The target was human FERM domain-containing protein 4A (FRMD4A).

Target sequence: RRCQVHLLDDRKLELLVQPKLLAKELLDLVASHFNLKEKEYFGIAFTDETGHLNWLQLDRRVLEHDFPKKSGPVVLYFCVRFYIESISYLKDNATIELFFLNAKSCIYKELIDVDSEVVFELASYILQEAKGDFSSNEVVRSDLKKLPALPTQALKEHPSLAYCEDRVIEHYKKLNGQTRGQAIVNYMSIVESLPTYGVHYYAVKDKQGIPWWLGLSYKGIFQYDYHDKVKPRKIFQWRQLENLYFREKKFSVEVHDPRRASVTRRTFGHSGIAVHTWYACPALIKSIWAMAISQHQFYLDRK

Starting nanobody, numbered sequentially along the chain: DVQLVESGGGLVQPGGSLRLSCAASGFTFSSYVVGWFRQAPGKEREFIGAISGSGGSTYYAVSEKGRFTISRDNSKNTLYLQMNSLRPEDTAVYYCAKSEYDIIYKIGDRTYYMDVWGQGTLVTVSS

Backbone model:
């Protein structure tokens, strides 16, 4: 079957996938292209027929996954699957650069909530990394047209493109002498501080039909008001959880907190045990389930 | 009506064996996790183990030392608990219970949430 793997450096890997190829072997092939040793942070993703993002399971064959029934190649994405607090925990420059490429993509695609002035500062680090020191306003304006540095939402919030470019230039001029590596570290330090960085968000509803965001990461499971992805309403750290439960359109977590006993439903004889349930279409619940398990496994591997 | 009825309890000598049964009715038995719990006099109800709807996965309490085996027969709508090498401290009322879920991913080691409970069957281990 023809497959097209979108790489983080804007290139595509075109290949004919044989029926026996394991997802792990495909990940190894992509990793070798980047000389990547720290493969545990990355995965191969695809969009299913319902529009939800899913990940290839490394121990299964690539062609056993439920790809959309469309003509043309199977479209796959190599991207960061498991986020960490800081790139300072990464051992290899190749890994750091891929995290940088992934973060730039997320910012440009508006997947991370970020204020416009922060966007302009981030764009200055993109310029420093790609082009070196500031030379002239005209060169910067030309470079910003070619680089995916300014997401559309940031441009729309201001009276002109020129205003946005001037703000970027202001930040960029301060970076003279900064190395490529220092620009990457500074970029990532800002992005890692953003509240929506590193969280996989899912649109769910409670039993009453009220919409919420459910966020999944190596830190746990988070429930957010639908209008506020930044500050969680409820936090379920992995160490507080007893079980995850799954059935068709619902996903539930069982929490044990003996210090804060509030029993909403009876379980085996203990106060402080509660079950929290969210609903979505079956395809989305399956995606949440798979991500929750993978994030918990990643959490265990780092403990 | 959803019902779970335990049977097979009774008096047994230390070192003996018993097999408990739980007859299920009023729901699609094979679609739900079911499990066993017990409550000794003056103590809180204690998780023993659970089994997936298909029977493909079994989960036992960490304190369980391999003397008990959970099984199910979906053709008979029956859950079983085989108890071997019984001790006086196994004296308790034994309950079967049903989850409203088909699939569980276990994180902790304490218990499972169950939504329907049987009335219990008394097991007494005494010389």

All structures and outcomes described here were computed predictions for the binding interface, not measurements.

## Design 1

V33T+S52Y+D109G, one mutation in each CDR loop, scored below the starting nanobody, which remained the baseline. Neither molecule was placed reliably on the target, so contacts could not explain the difference.

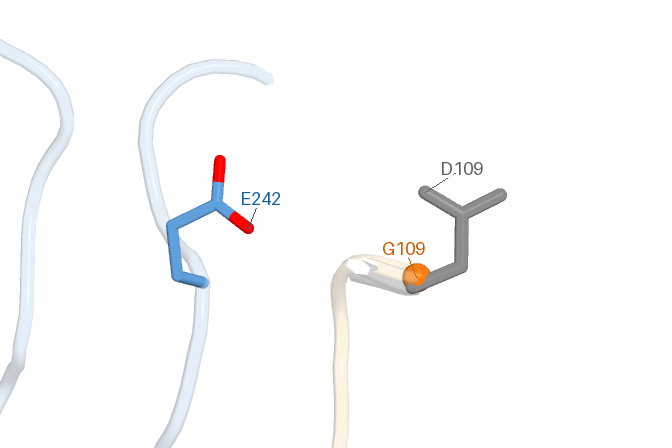
D109G near target E242, with the old side chain in gray, the new residue in orange and the target in blue. Here and below, any dashes link polar atoms that lie close in one sampled model; only those that persist from model to model count as bonds in the text.

## Design 2

The predicted effect of K106N+T111F, both in CDR3, was negative. The pair removed a positive charge and added an aromatic ring, but the binding mode stayed uncertain, and both mutations were dropped.

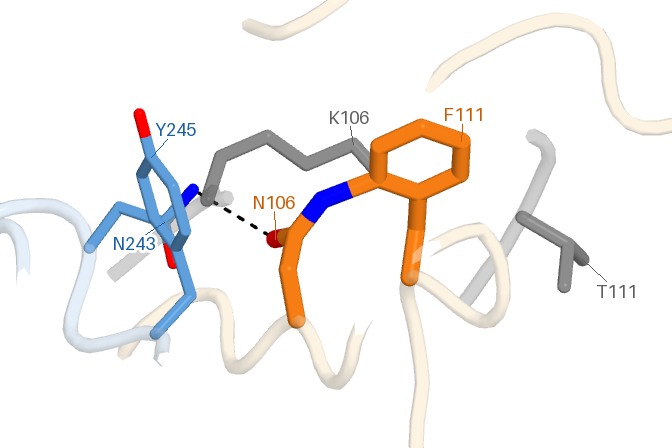
K106N+T111F near target N243 and Y245, with the old binder overlaid on the new pose.

## Design 3

I103W+Y113F left predicted affinity about the same. Enlarging one CDR3 side chain and removing a hydroxyl from another produced no dependable interface, so the baseline stood.

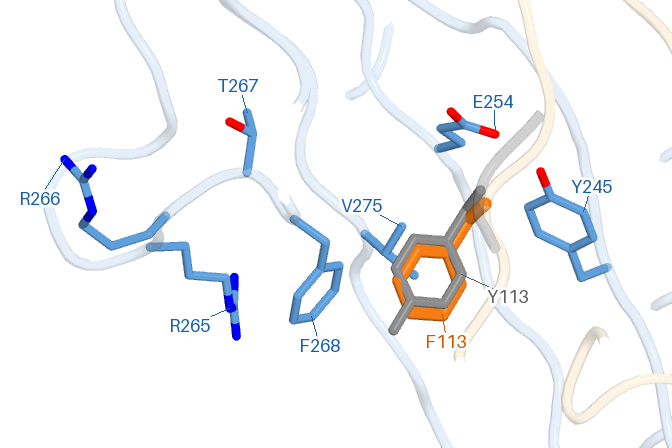
Y113F among target residues including Y245, E254, F268 and V275.

## Design 4

F27R+D109G came out ahead in the prediction and became the baseline. The nanobody now had a defined position on the target. Its R27, in CDR1, made no consistent contact, whereas the backbone of G109, in CDR3, hydrogen-bonded to target E242.

Replacing aspartate with glycine may have relieved repulsion from that glutamate and let the loop turn more freely. However, D109G had not been enough alongside the other mutations of design 1, so the gain could only be assigned to the pair.

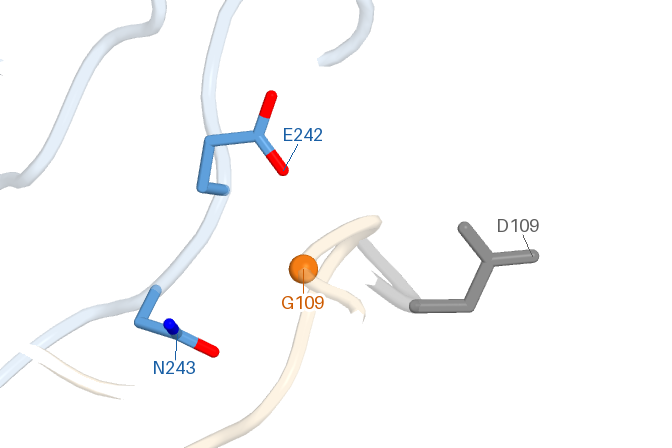
D109G beside target E242 and N243.

## Design 5

Predicted affinity decreased with Y101H+I107M in CDR3, and the pair was discarded. In the baseline, binder Y101 lay against target Y245, F246, K250 and S252, hydrogen-bonding to the serine. Binder I107 nestled among target W238, L241, L244 and H296.

The mutant had no reliable placement. Histidine may have covered too little surface, or flexible methionine may have fitted the largely hydrophobic patch less snugly than branched isoleucine.

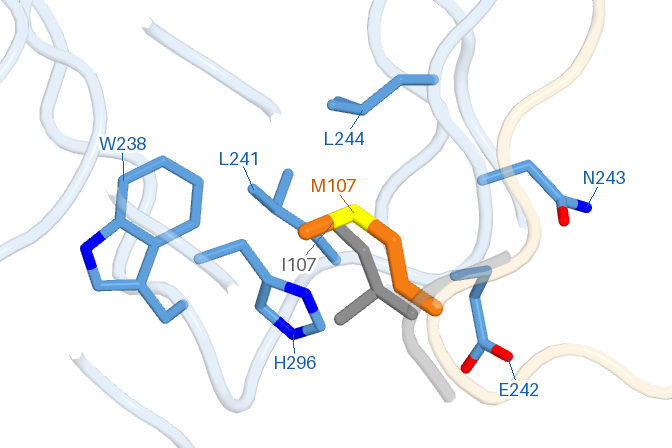
I107M with target residues including W238, L241, L244 and H296.

## Design 6

D102F+Y105W+T111Y scored far below the baseline and was not kept. Binder D102 had rested against target R247, and binder T111 against target H270. The nanobody's Y105 had fitted among target L244, W289, I293 and H296, with a hydrogen bond to the histidine.

All three CDR3 residues had also bonded to the target through their backbones. Bulkier rings plausibly disrupted this close approach, since the model no longer settled on a clear binding mode.

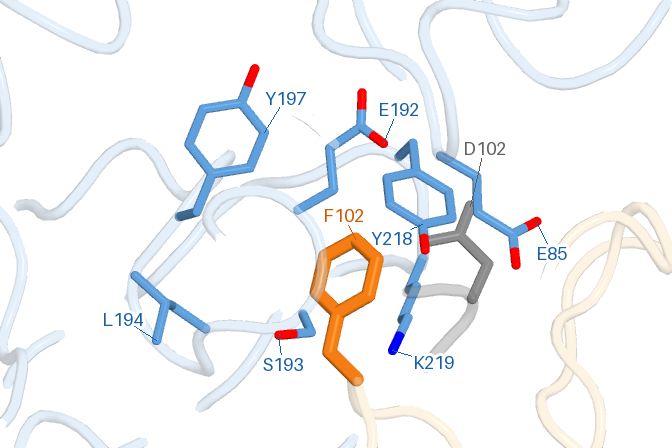
D102F near target residues including E192, L194, Y197 and Y218, with the old binder overlaid on the new pose.

## Design 7

R27F+V33I+I104L+Y112L gave a better predicted binder, and all four mutations were carried forward. CDR1 positions 27 and 33 made no lasting contact before or after, and the interface survived the return of F27. In CDR3, L104 covered target N243 and Y245 as isoleucine had. Binder Y112 had pressed against target N243, whereas leucine only grazed that area.

Elsewhere, binder R110 gained a salt bridge to target E242, while binder G109 lost its bond to that residue's backbone. The new charge pair may have helped, but no single mutation could be credited.

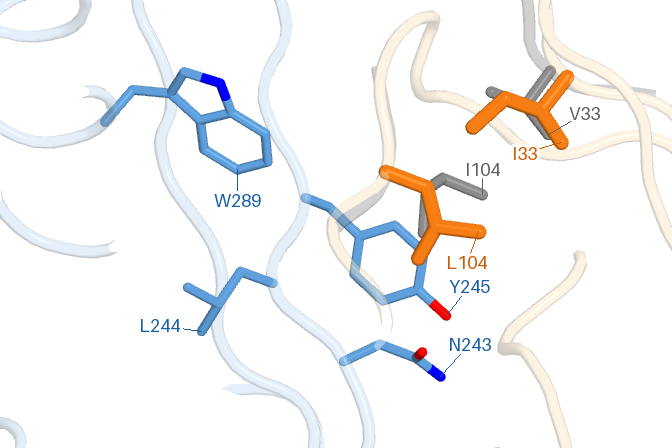
I104L+V33I with target N243, L244, Y245 and W289.

## Design 8

E100Q+Y101T+K106H+M114Y had a strongly negative predicted effect, leaving the baseline in place. Binder K106 and M114 had only brushed the target, but E100 had formed a salt bridge with target K250, which the ring of binder Y101 also touched. Removing both the charge and the ring was the likelier reason that the mutant lacked a credible pose.

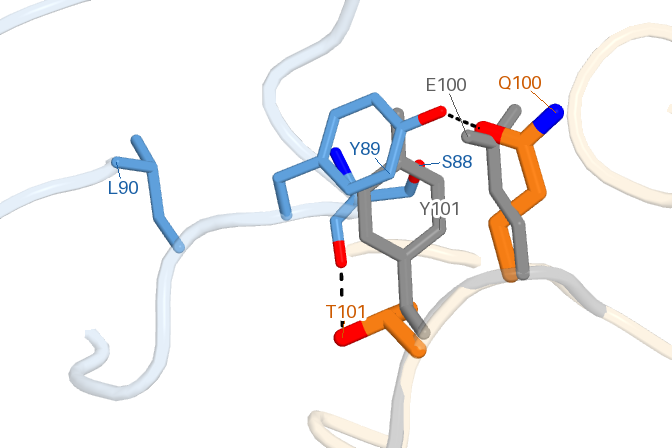
Y101T+E100Q near target S88, Y89 and L90, with the old binder overlaid on the new pose.

## Design 9

E100Q+I103E+Y105Q+Y113S came out far behind in the prediction and was rejected. Binder I103 had leaned on target F246 and W289, binder Y105 had occupied the adjoining hydrophobic patch, and binder Y113 had covered target Y245, H270 and V275.

The mutant could not be positioned with confidence. Polar or charged replacements probably suited these surfaces poorly, because burying them sacrifices favorable interactions with water. The charge that paired with target K250 was also missing again.

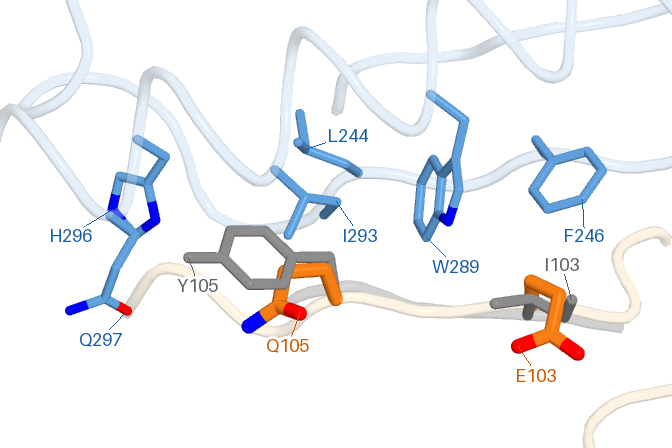
Y105Q+I103E with target residues including L244, F246, W289 and I293.

## Design 10

L104I+T111F scored about level with the baseline and was not adopted. Either isomer at binder position 104 contacted target N243 and Y245. Binder F111 preserved threonine's backbone bond to target N243 and its contact with I273, and also reached target E242. Binder G108 and G109 gained backbone bonds to target L241 and E242, respectively. Additional contacts thus did not guarantee higher predicted affinity.

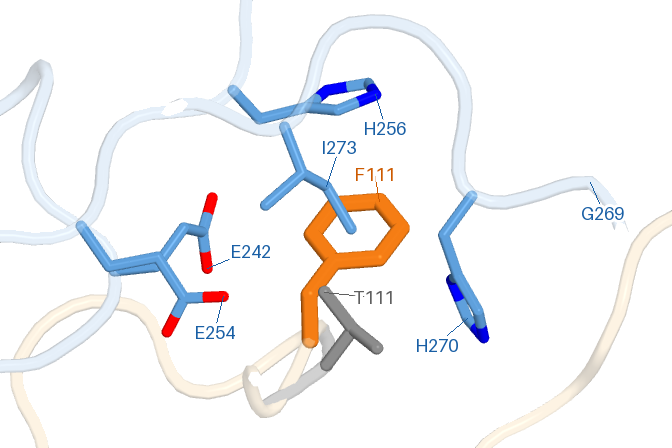
T111F with target residues including E242, H256, H270 and I273.

## Design 11

With I103Y+L104I+Y113L+V116R, predicted affinity increased slightly, making this the baseline. Binder Y103 retained the backbone bond to target F246 and the packing against F246 and W289, while binder I104 kept leucine's contacts. The smaller L113 still met target Y245 and V275 but no longer H270. Binder position 116 had no stable contact in either form.

A tyrosine at 103 may have complemented its aromatic neighbors, although the nearly unchanged contacts did not reveal the source of the small gain.

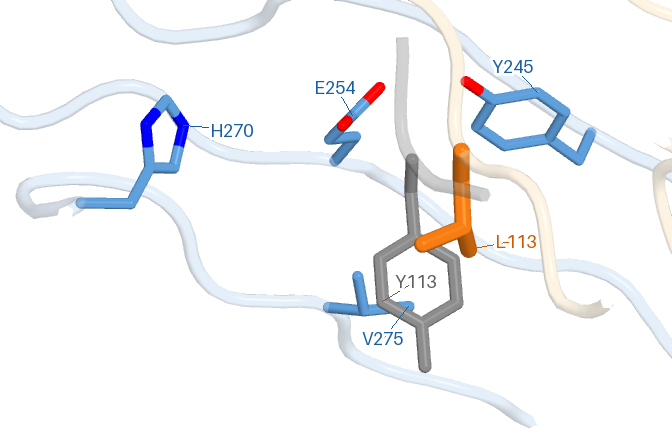
Y113L with target Y245, E254, H270 and V275.

## Design 12

Y101L+Y103R+L112N was a much poorer predicted binder and was set aside. Binder L112 had made only glancing contact, so the tyrosine replacements more readily explained the loss of a dependable pose. Leucine at 101 could not supply the hydroxyl that bonded to target S252. Arginine at 103 introduced a charge where the loop had met target F246 and W289, as glutamate had in design 9.

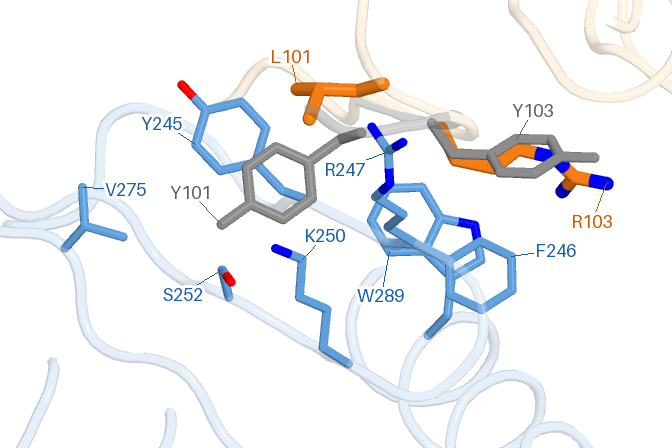
Y101L+Y103R with target residues including Y245, F246, S252 and W289.

## Design 13

Predicted affinity decreased sharply with D102W+Y105M+G109L, and none was retained. Binder D102 had formed a salt bridge with target R247, which tryptophan could not replace. Methionine at 105 was hydrophobic but offered no ring to target W289 and H296. Leucine at 109 may have restricted the backbone where glycine had bonded to target E242. Any of these could have left the placement unresolved.

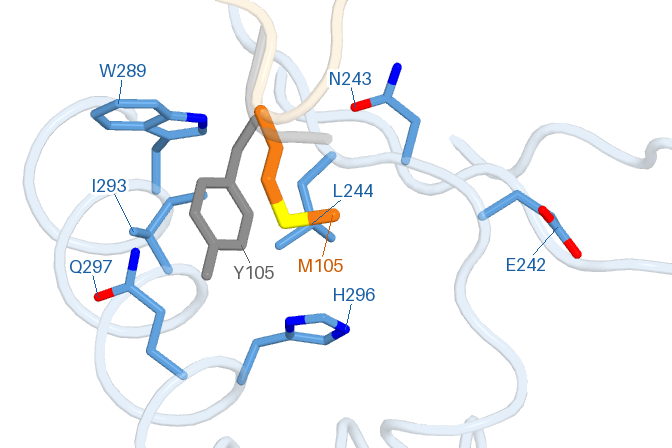
Y105M with target residues including L244, W289, I293 and H296.

## Design 14

The predicted effect of D102E+Y105F+L113Y was roughly neutral, so the baseline held. Binder E102 kept its backbone bond and still touched target R247, but without the salt bridge. Binder F105 preserved tyrosine's packing while losing the hydrogen bond to target H296, and binder Y113 shifted its packing from target Y245 and V275 to H270.

Binder R45 and M114 gained hydrogen bonds to target F268 and T267, respectively, while binder S31 lost one to target R247. The ring at 105 appeared more important than its hydroxyl, though the new contacts could have masked a cost.

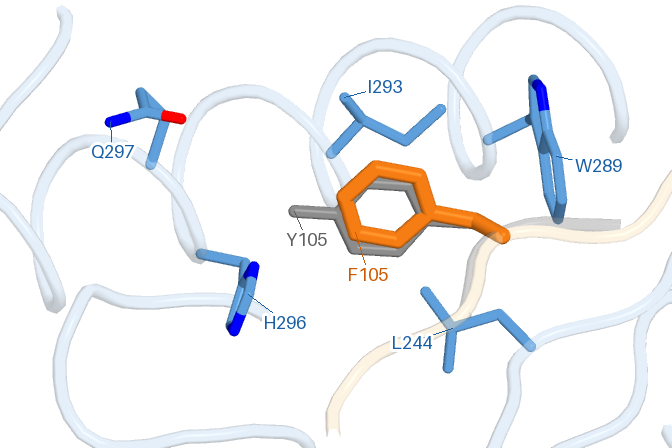
Y105F with target L244, W289, I293, H296 and Q297.

## What the predictions favored

Design 11 was the best overall, differing from the start by V33I+I103Y+D109G+Y112L+Y113L+V116R. It scored far above the starting nanobody, and its interface was predicted with moderate confidence.

Final sequence: DVQLVESGGGLVQPGGSLRLSCAASGFTFSSYIVGWFRQAPGKEREFIGAISGSGGSTYYAVSEKGRFTISRDNSKNTLYLQMNSLRPEDTAVYYCAKSEYDYIYKIGGRTLLMDRWGQGTLVTVSS

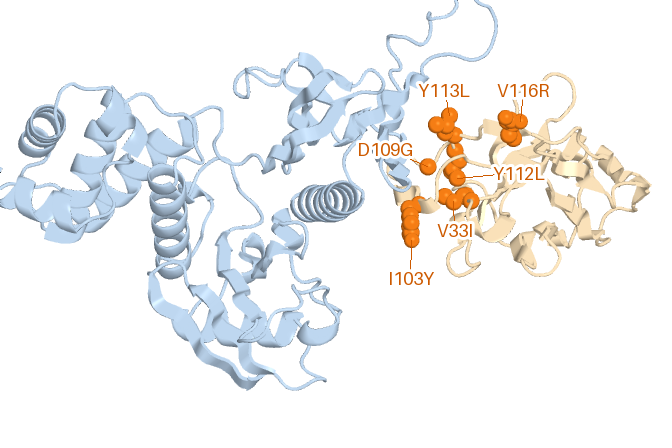
The whole final complex, with the target in pale blue, the binder in pale orange and side chains that differ from the start as orange spheres.

The predictions favored a CDR3 that hydrogen-bonded through its backbone along the target strand from E242 to F246, with glycine at binder position 109. Nonpolar packing accompanied this pairing. On the binder, the favored choices were tyrosine at 101, tyrosine or isoleucine at 103, isoleucine or leucine at 104, tyrosine or phenylalanine at 105, isoleucine at 107, and leucine or tyrosine at 113. Around them, binder E100, D102 and R110 complemented the charges of target K250, R247 and E242, respectively.

The changes to avoid, inferred from combined mutations, were charges at binder position 103, large aromatics at 102, replacement of Y101, and tryptophan or nonaromatic residues at 105. Conservative substitutions that preserved both the backbone pairing and the hydrophobic packing were generally better tolerated in the predictions.